Client: The target is the Restriction endonuclease type IV Mrr domain-containing protein from Thermoprotei.
Target sequence: MVWTWTARKIAKLIRENGVLGKIASLYVASGHAVTLNVKVGEHRVDIVASKDNVKYAIKTHLTSNPVTPKEVEEIANASSKFNAKPTLLIYGSAKIPEETLSKAKELGVKLKRVRKITLTPH
Starting nanobody: QVQLQESGGGLVQAGDSLRLSCAASGRDADFNVMGWFRQAPGKEREFVAASASRTYYADSVKGRFTISRNNAKNTVYLQMNSLKPEDTAVYYCVAAYAGTPRLIRDPDAFGYWGQGTQVTVSS

Structure prediction before any mutation:
Amino acid sequence: MVWTWTARKIAKLIRENGVLGKIASLYVASGHAVTLNVKVGEHRVDIVASKDNVKYAIKTHLTSNPVTPKEVEEIANASSKFNAKPTLLIYGSAKIPEETLSKAKELGVKLKRVRKITLTPH
Amino acid sequence: QVQLQESGGGLVQAGDSLRLSCAASGRDADFNVMGWFRQAPGKEREFVAASASRTYYADSVKGRFTISRNNAKNTVYLQMNSLKPEDTAVYYCVAAYAGTPRLIRDPDAFGYWGQGTQVTVSS
């Protein structure tokens, strides 16, 4: 029963939200409650995930463009409004330049890479 | 579940020194930013100092106050030298998981606050 409910929730997330849903489903599968497309004032976060009273504010990098220090600054600023740990999630193989790595360490932003999930057709 | 506990406040004479401490405890108490705000009676909260990747100070305390940190103990310290009557306030410890120079002076950027410790400087 619990497995079936979780699988249905994941399927709905993916069906309704595309790539963002695929990313969010990884958090659901690991036991997080998730909310998508969250705004607080001027700040927007793609995913808020929570488990065991710990919150994560997640912004996603979905393009092949190099990851920028500005994206790091944006999630750092947004996470302060949520009392959440900031994560910049790179979906795919985009480069992370040294200046972006340094900015993330400076501001306390976690950089997380997730490989693209490709379904094989019949 | 995170708590910030200040200590070290008190009544002193102008010119004296005090050292404030603030320990962060609880799950995930390893903050990137810890710092201090103060509030005098009838006034708004005022930024004092913060420890992040760099240290930051309000102009009114530069050269007199020094912020320092022991990350192993999740503890921030404020050494206050050459105290003046206008330093009289309740001093609040603050913490955040991330911060930028623009927001580190904004009290609304901090979700974690201590109860405050009174510092009174008499002439």
Every structure and every binding outcome discussed here is a computer prediction; none has been measured.

Client: Numbering residues sequentially along each chain, take N32 in the binder's CDR1. Does N32D make the binder bind the target better?

Consultant: No, it is predicted to bind worse than the starting design, which stays the best design so far. In the start, N32 hydrogen-bonds to the backbone of the target's L107 and rests against the target's G108. With D32, the model finds no placement it can trust, so the new contacts are unknown. A likely reason is charge: the mutation puts an acid close to the target's own acidic E106.

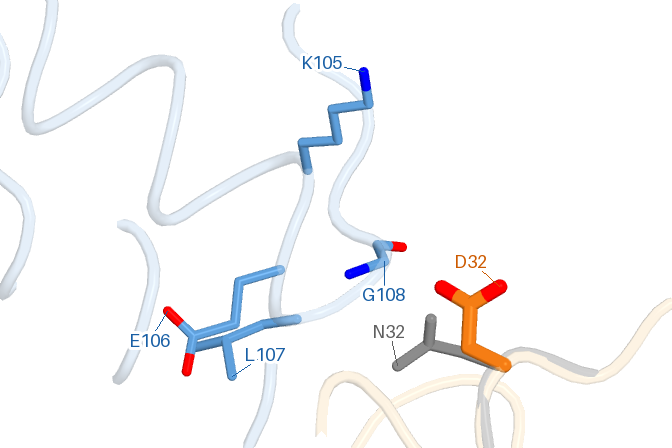
N32D in close-up, with the old side chain in gray, the new one in orange and the target's K105, E106, L107 and G108 in blue. In every panel, a dashed line is a polar contact in that particular model; only those that persist from model to model count as bonds in the text.

Client: The next round also builds on the start, with N32I in CDR1 and L103H/A109S in CDR3. Is N32I/L103H/A109S deleterious to binding of the target?

Consultant: Yes, deleterious by prediction, so the start is kept. N32 has the L107 and G108 contacts just described, L103 packs against the target's N77, and A109 only grazes the target's S80. None of the three replacements is placed reliably. Isoleucine cannot make a side-chain hydrogen bond as N32 does, which may contribute, but the round cannot divide the blame among the three mutations.

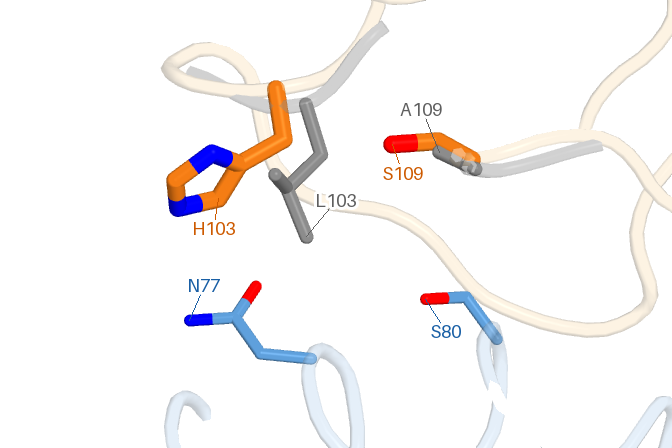
L103H and A109S, laid onto the earlier design's pose, near the target's N77 and S80.

Client: Still on the start, consider two neighbors in CDR3. Does the G99D/T100V variant weaken or strengthen the association of the binder with the target?

Consultant: It is predicted to weaken it, and the start remains the best design so far. G99 makes only slight contact with the target's L107, while T100 hydrogen-bonds to the target's N77 and packs on L107. Neither new residue has a dependable pose. Valine is close to threonine in size but lacks the hydroxyl, so loss of the bond to N77 is a plausible factor. G99D may matter too; the pair was not separated.

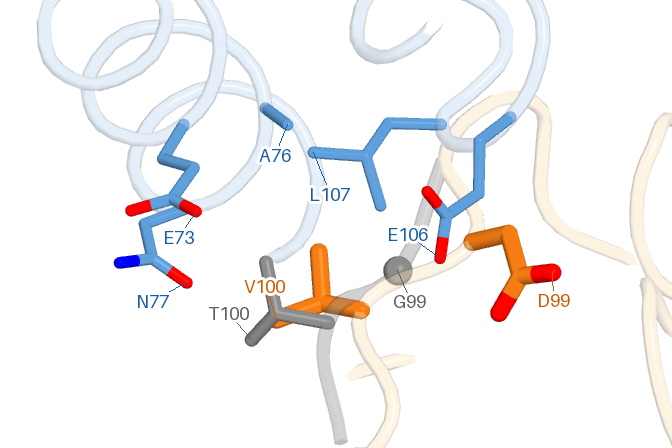
G99D and T100V beside the target's E73, A76, N77, E106 and L107.

Client: Now N32D returns, joined by S53G in CDR2 and A98V in CDR3. With respect to the target, does the N32D/S53G/A98V variant bind more tightly than the best design so far?

Consultant: No; binding is predicted to be weaker, and the start carries on. S53 packs on the target's E106, and A98 sits against the target's A76 and P86. The model gives no trustworthy contacts for any of the three new residues. N32D was already unfavorable alone, so it may account for some of the loss. What S53G and A98V add cannot be read from this round.

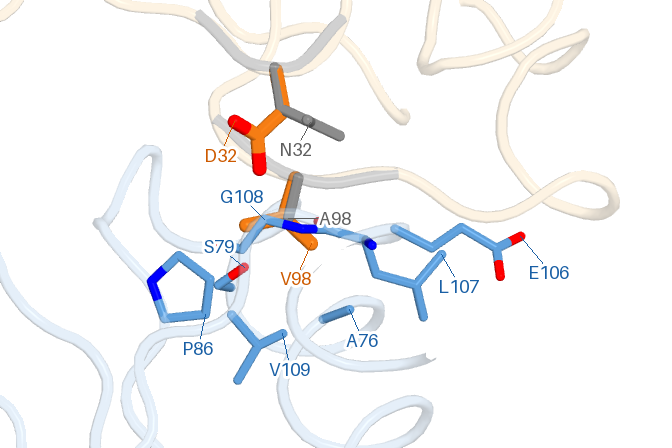
N32D and A98V, laid onto the earlier design's pose, near the target's A76, S79, P86, E106, L107, G108 and V109.

Client: Again from the start, would the N32Y/Y97W/A98G variant bind the target less well than the best design so far?

Consultant: Yes, less well, according to the prediction, so nothing is carried forward. Y97, in CDR3, packs on the target's A84 and K85, next to A98's contact with A76 and P86. All three replacements lack a settled pose. Tryptophan keeps an aromatic ring at 97, whereas glycine removes A98's small nonpolar side chain and tyrosine puts a bulky ring where N32 was. Either of those last two could be costly, but the round isolates neither.

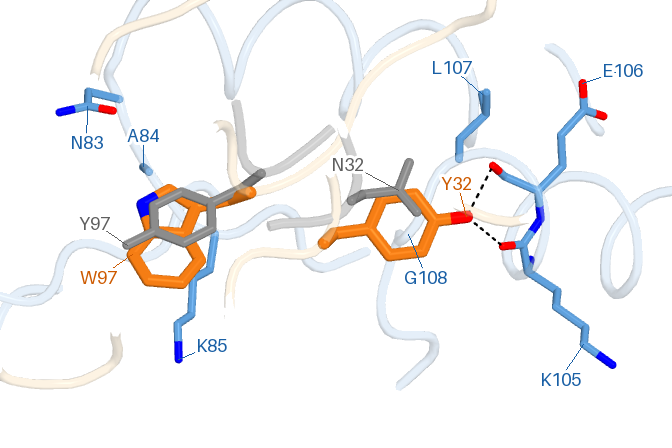
N32Y and Y97W near the target's N83, A84, K85, K105, E106, L107 and G108.

Client: The start is still the parent. If N32K/Y112L, one mutation in CDR1 and one in CDR3, were adopted, would it be worth keeping for binding purposes?

Consultant: Yes, binding is predicted to improve with it, and this pair becomes the best design so far. K32 hydrogen-bonds to the backbone of the target's K105 and packs on L107 and G108, replacing N32's bond to the backbone of L107. L112 still packs on the target's N83, as Y112 did. Elsewhere, R27 gives up its salt bridge with the target's D52 and packs on V54, S53 trades packing on E106 for a hydrogen bond to its backbone, and A109's backbone bonds to S80. Lysine's positive charge may suit the neighborhood of E106, though the gain belongs to the pair.

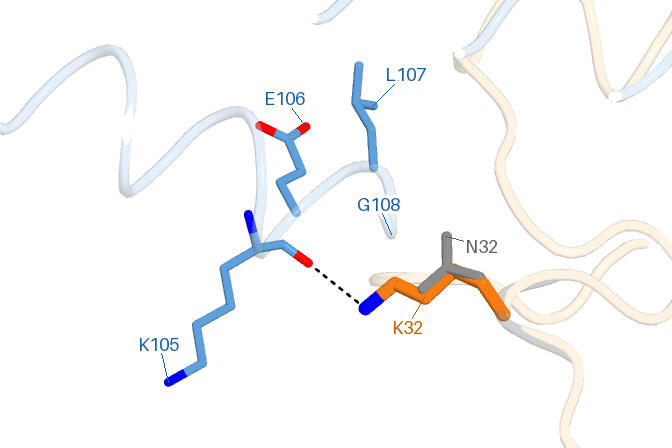
N32K near the target's K105, E106, L107 and G108.

Client: Building on that design, does D28T/K32Y/T100N make the binder bind the target better?

Consultant: No, it is predicted to bind far worse, so K32 and L112 stay in place without these additions. D28, in CDR1, forms a salt bridge with the target's K85 and packs on V54 and K85. T100 bonds to N77 and packs on L107. The model cannot place any of the new side chains with confidence. Threonine has no charge with which to keep the salt bridge, one plausible cost among three untested separately.

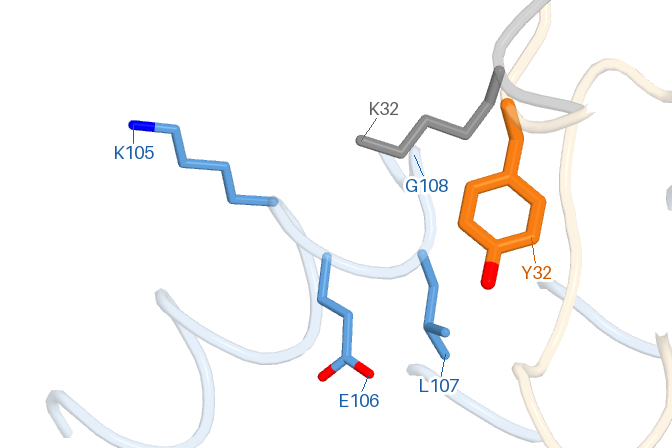
K32Y, laid onto the earlier design's pose, near the target's K105, E106, L107 and G108.

Client: From the same parent, is K32Y/R54S deleterious to binding of the target?

Consultant: Yes, strongly deleterious in the prediction, and the parent is retained. R54, in CDR2, has no steady contact with the target, while K32 has its bond to K105's backbone and its packing on L107 and G108. Neither replacement is confidently modelled. Swapping a charged lysine for an uncharged aromatic looks the likelier problem, given those contacts, but R54S was changed at the same time.

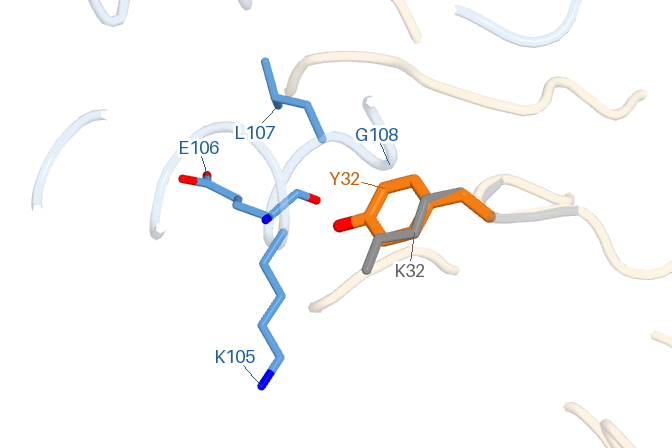
K32Y, laid onto the earlier design's pose, with the target's K105, E106, L107 and G108.

Client: Turn to the end of CDR3, still on the K32/L112 design. Does the A109N/G111Q/L112N variant weaken or strengthen the association of the binder with the target?

Consultant: It is predicted to strengthen it, and all three mutations are carried forward. Before, A109 and G111 used their backbones to bond to the target's S80 and K81, and L112 packed on N83. Now N109 hydrogen-bonds to K81, Q111 packs on N83, and N112 hydrogen-bonds to N83. S53 also regains packing on E106. Polar side chains plausibly suit this polar stretch of the target, but the improvement is shared by the trio.

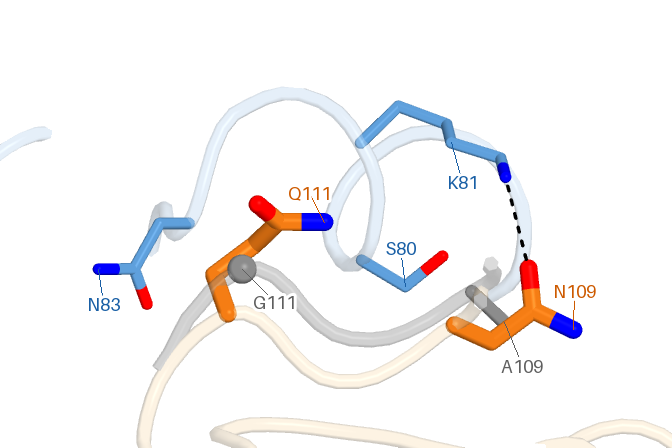
A109N and G111Q near the target's S80, K81 and N83.

Client: On that new parent, with respect to the target, does the Y97S/G99K variant bind more tightly than the best design so far?

Consultant: No; binding is predicted to be far weaker, and the parent stands. Y97 now packs on the target's N83, A84 and K85, and G99 just touches L107. The new serine and lysine have no reliable pose. Serine is too small to cover what the tyrosine ring covered, which may explain part of the drop. G99K could also contribute, since it places a positive charge in a region that includes the target's K105.

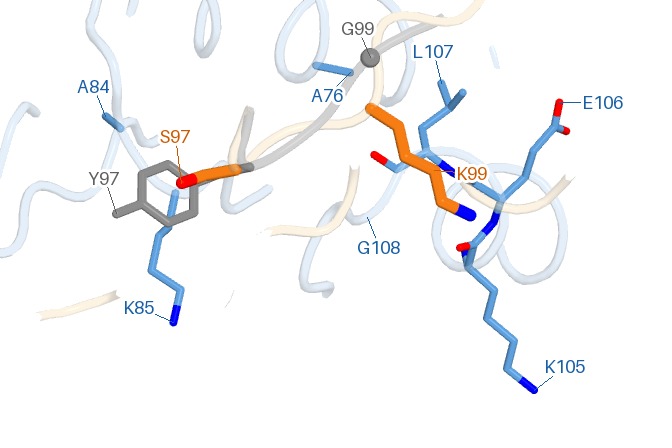
Y97S and G99K, laid onto the earlier design's pose, near the target's A76, A84, K85, K105, E106, L107 and G108.

Client: Same parent, three positions: would the D28N/Y97D/N112Q variant bind the target less well than the best design so far?

Consultant: Yes, far less well by prediction, so the parent is unchanged. The mutations touch D28's salt bridge with K85, Y97's packing on N83, A84 and K85, and N112's hydrogen bond to N83. No replacement has contacts that can be trusted. D28N removes the charge and Y97D removes the aromatic ring, both plausible losses. Nothing here shows which mutation matters most.

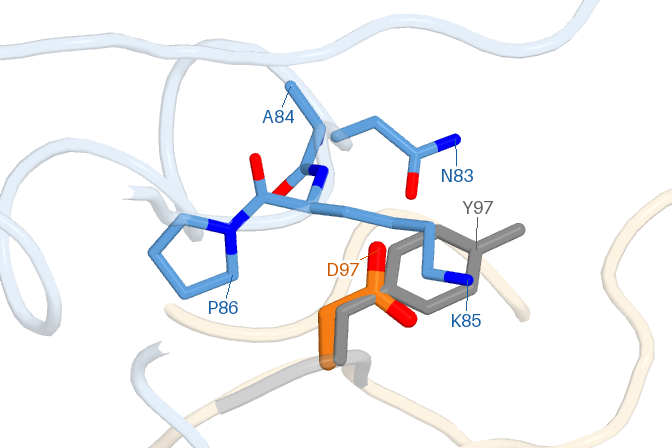
Y97D, laid onto the earlier design's pose, near the target's N83, A84, K85 and P86.

Client: If A98V/L103Q were adopted on that parent, would it be worth keeping for binding purposes?

Consultant: No, binding is predicted to decline sharply with it, and the parent stays. A98 packs on the target's A76 and P86, and L103 packs on N77. Neither V98 nor Q103 is placed convincingly. Valine is bulkier than alanine and may fit poorly in a close contact, while glutamine swaps a nonpolar side chain for a polar one. The two effects remain entangled.

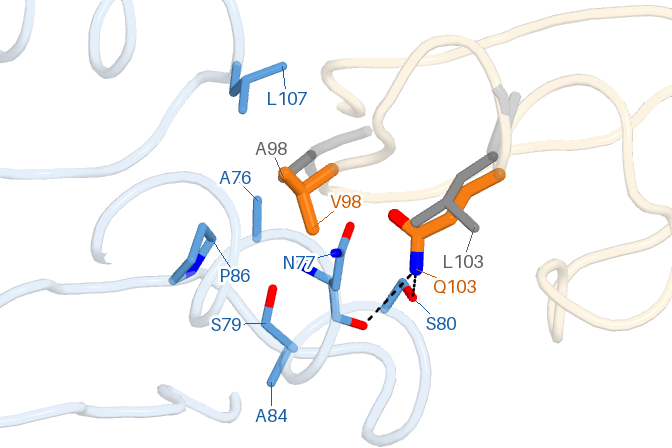
A98V and L103Q near the target's A76, N77, S79, S80, A84, P86 and L107.

Client: Next, two CDR1 mutations and one in CDR3, on the same parent. Does R27S/D28S/Y97W make the binder bind the target better?

Consultant: No, binding is predicted to stay about the same, so the parent is kept. R27 had bonded to the backbone of the target's D52 and packed on D52 and V54; S27 only skims that area. D28's salt bridge with K85 becomes a hydrogen bond from S28, which still packs on V54. W97 keeps packing on A84 and K85 but not N83. The binder's D30 gains a salt bridge with K85, which perhaps offsets the charge lost at 28.

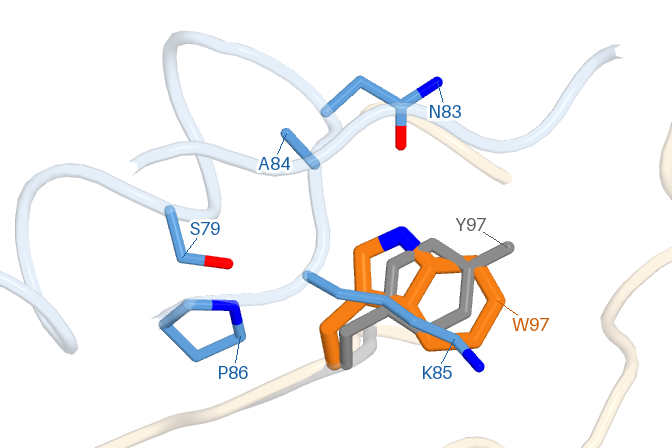
Y97W near the target's S79, N83, A84, K85 and P86.

Client: Now a single mutation on that parent, in CDR3. Is N112E deleterious to binding of the target?

Consultant: Yes, it is predicted to be severely deleterious, and N112 is retained. N112 hydrogen-bonds to the target's N83, whereas E112 has no pose worth relying on. The mutation replaces a neutral amide with a longer, negatively charged acid, and either the size or the charge may be unwelcome. With nothing else altered, the predicted loss can be assigned to this mutation.

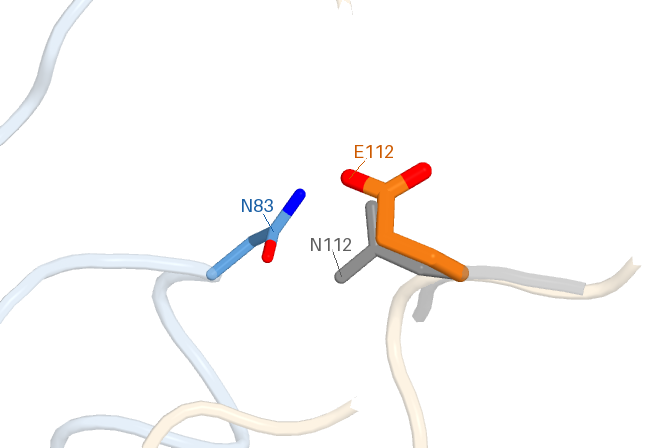
N112E, laid onto the earlier design's pose, near the target's N83.

Client: Another single mutation from the same parent: does the Y97I variant weaken or strengthen the association of the binder with the target?

Consultant: It is predicted to weaken it greatly, so Y97 remains. The tyrosine packs on the target's N83, A84 and K85, and the model does not commit to a position for I97. Isoleucine is nonpolar but not aromatic, which suggests that greasiness alone is not enough here. W97 keeping binding level in the earlier triple mutant fits that reading.

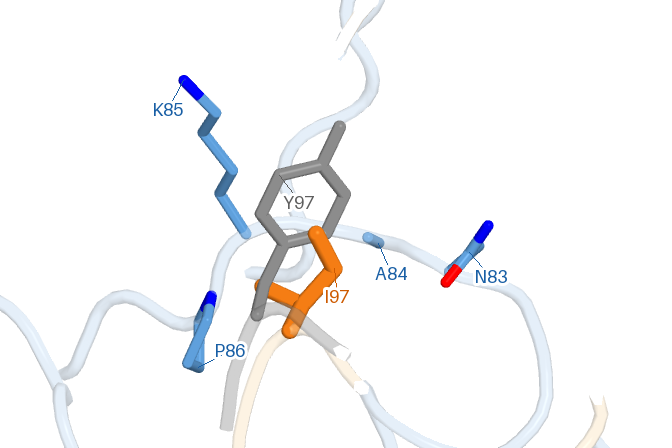
Y97I near the target's N83, A84, K85 and P86.

Client: Still on that parent, with respect to the target, does the G99L variant bind more tightly than the best design so far?

Consultant: Yes, it is predicted to bind more tightly, and L99 is carried forward. G99 barely met the target's L107; L99 packs on N77 instead. Its neighbor T100 gains a backbone hydrogen bond to N77 and packs on it. In exchange, K32 loses its bond to K105's backbone and its packing on G108, and S53 loses its bond to E106's backbone. Leucine probably helps by offering a nonpolar surface that glycine lacks.

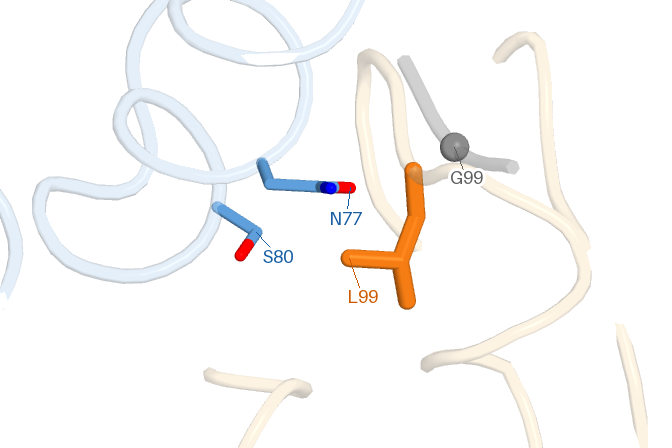
G99L near the target's N77 and S80.

Client: With L99 in the parent, would the K32R/Y97Q/N112T variant bind the target less well than the best design so far?

Consultant: Yes, far less well in the prediction, and the parent is kept. K32 packs on the target's L107, Y97 on N83, A84 and K85, and N112 bonds to N83. None of the three new residues is positioned with confidence. Y97Q removes the aromatic ring, the likeliest cost given Y97I. K32R preserves the positive charge, so charge loss at 32 cannot be the explanation.

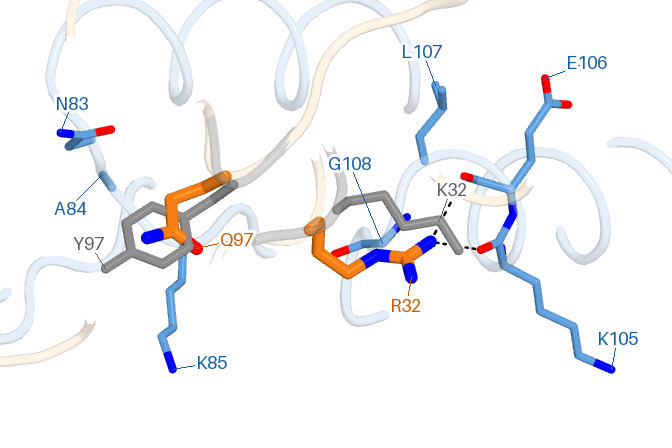
K32R and Y97Q near the target's N83, A84, K85, K105, E106, L107 and G108.

Client: Which design is best overall, and what is its sequence?

Consultant: The G99L design is. It is predicted to bind far better than the start, from which it differs by N32K, G99L, A109N, G111Q and Y112N.
Final sequence: QVQLQESGGGLVQAGDSLRLSCAASGRDADFKVMGWFRQAPGKEREFVAASASRTYYADSVKGRFTISRNNAKNTVYLQMNSLKPEDTAVYYCVAAYALTPRLIRDPDNFQNWGQGTQVTVSS

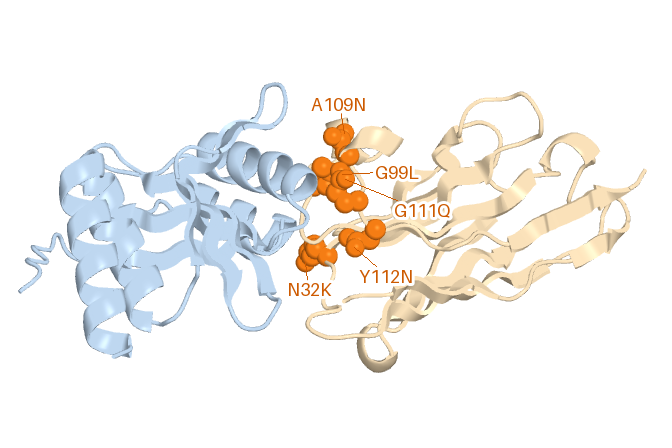
The whole final complex, with the target in pale blue, the binder in pale orange and the side chains that differ from the start as orange spheres.

Client: What does this target want from a binder?

Consultant: The predictions favor a CDR3-led interface supported by CDR1. The clearest requirement is an aromatic at 97, against the target's N83, A84 and K85: isoleucine fails alone, serine, aspartate and glutamine fail in combinations, and tryptophan is tolerated in one combination but not another. At 99, leucine beats glycine by packing on N77, while the charged residues tried there came in losing combinations.

At 112, asparagine bonds to N83 and is best kept; glutamate is harmful alone, and glutamine and threonine appear only in losing sets. N109 and Q111 extend the polar contacts to K81 and N83, though their gain was shared with N112. Small A98, nonpolar L103 and hydroxyl-bearing T100 are also worth preserving, with less certainty, because their replacements were never tested alone.

In CDR1, lysine at 32 is the predicted choice, although its benefit arrived with Y112L. Aspartate there is unfavorable even alone, and isoleucine, tyrosine and arginine appear only in losing combinations. An acid at 28 can pair with the target's K85, but serine is tolerated when R27S and Y97W accompany it, so that salt bridge looks useful rather than essential. Above all, the predictions advise against giving up the aromatic at 97 or placing an acid at 32 or 112.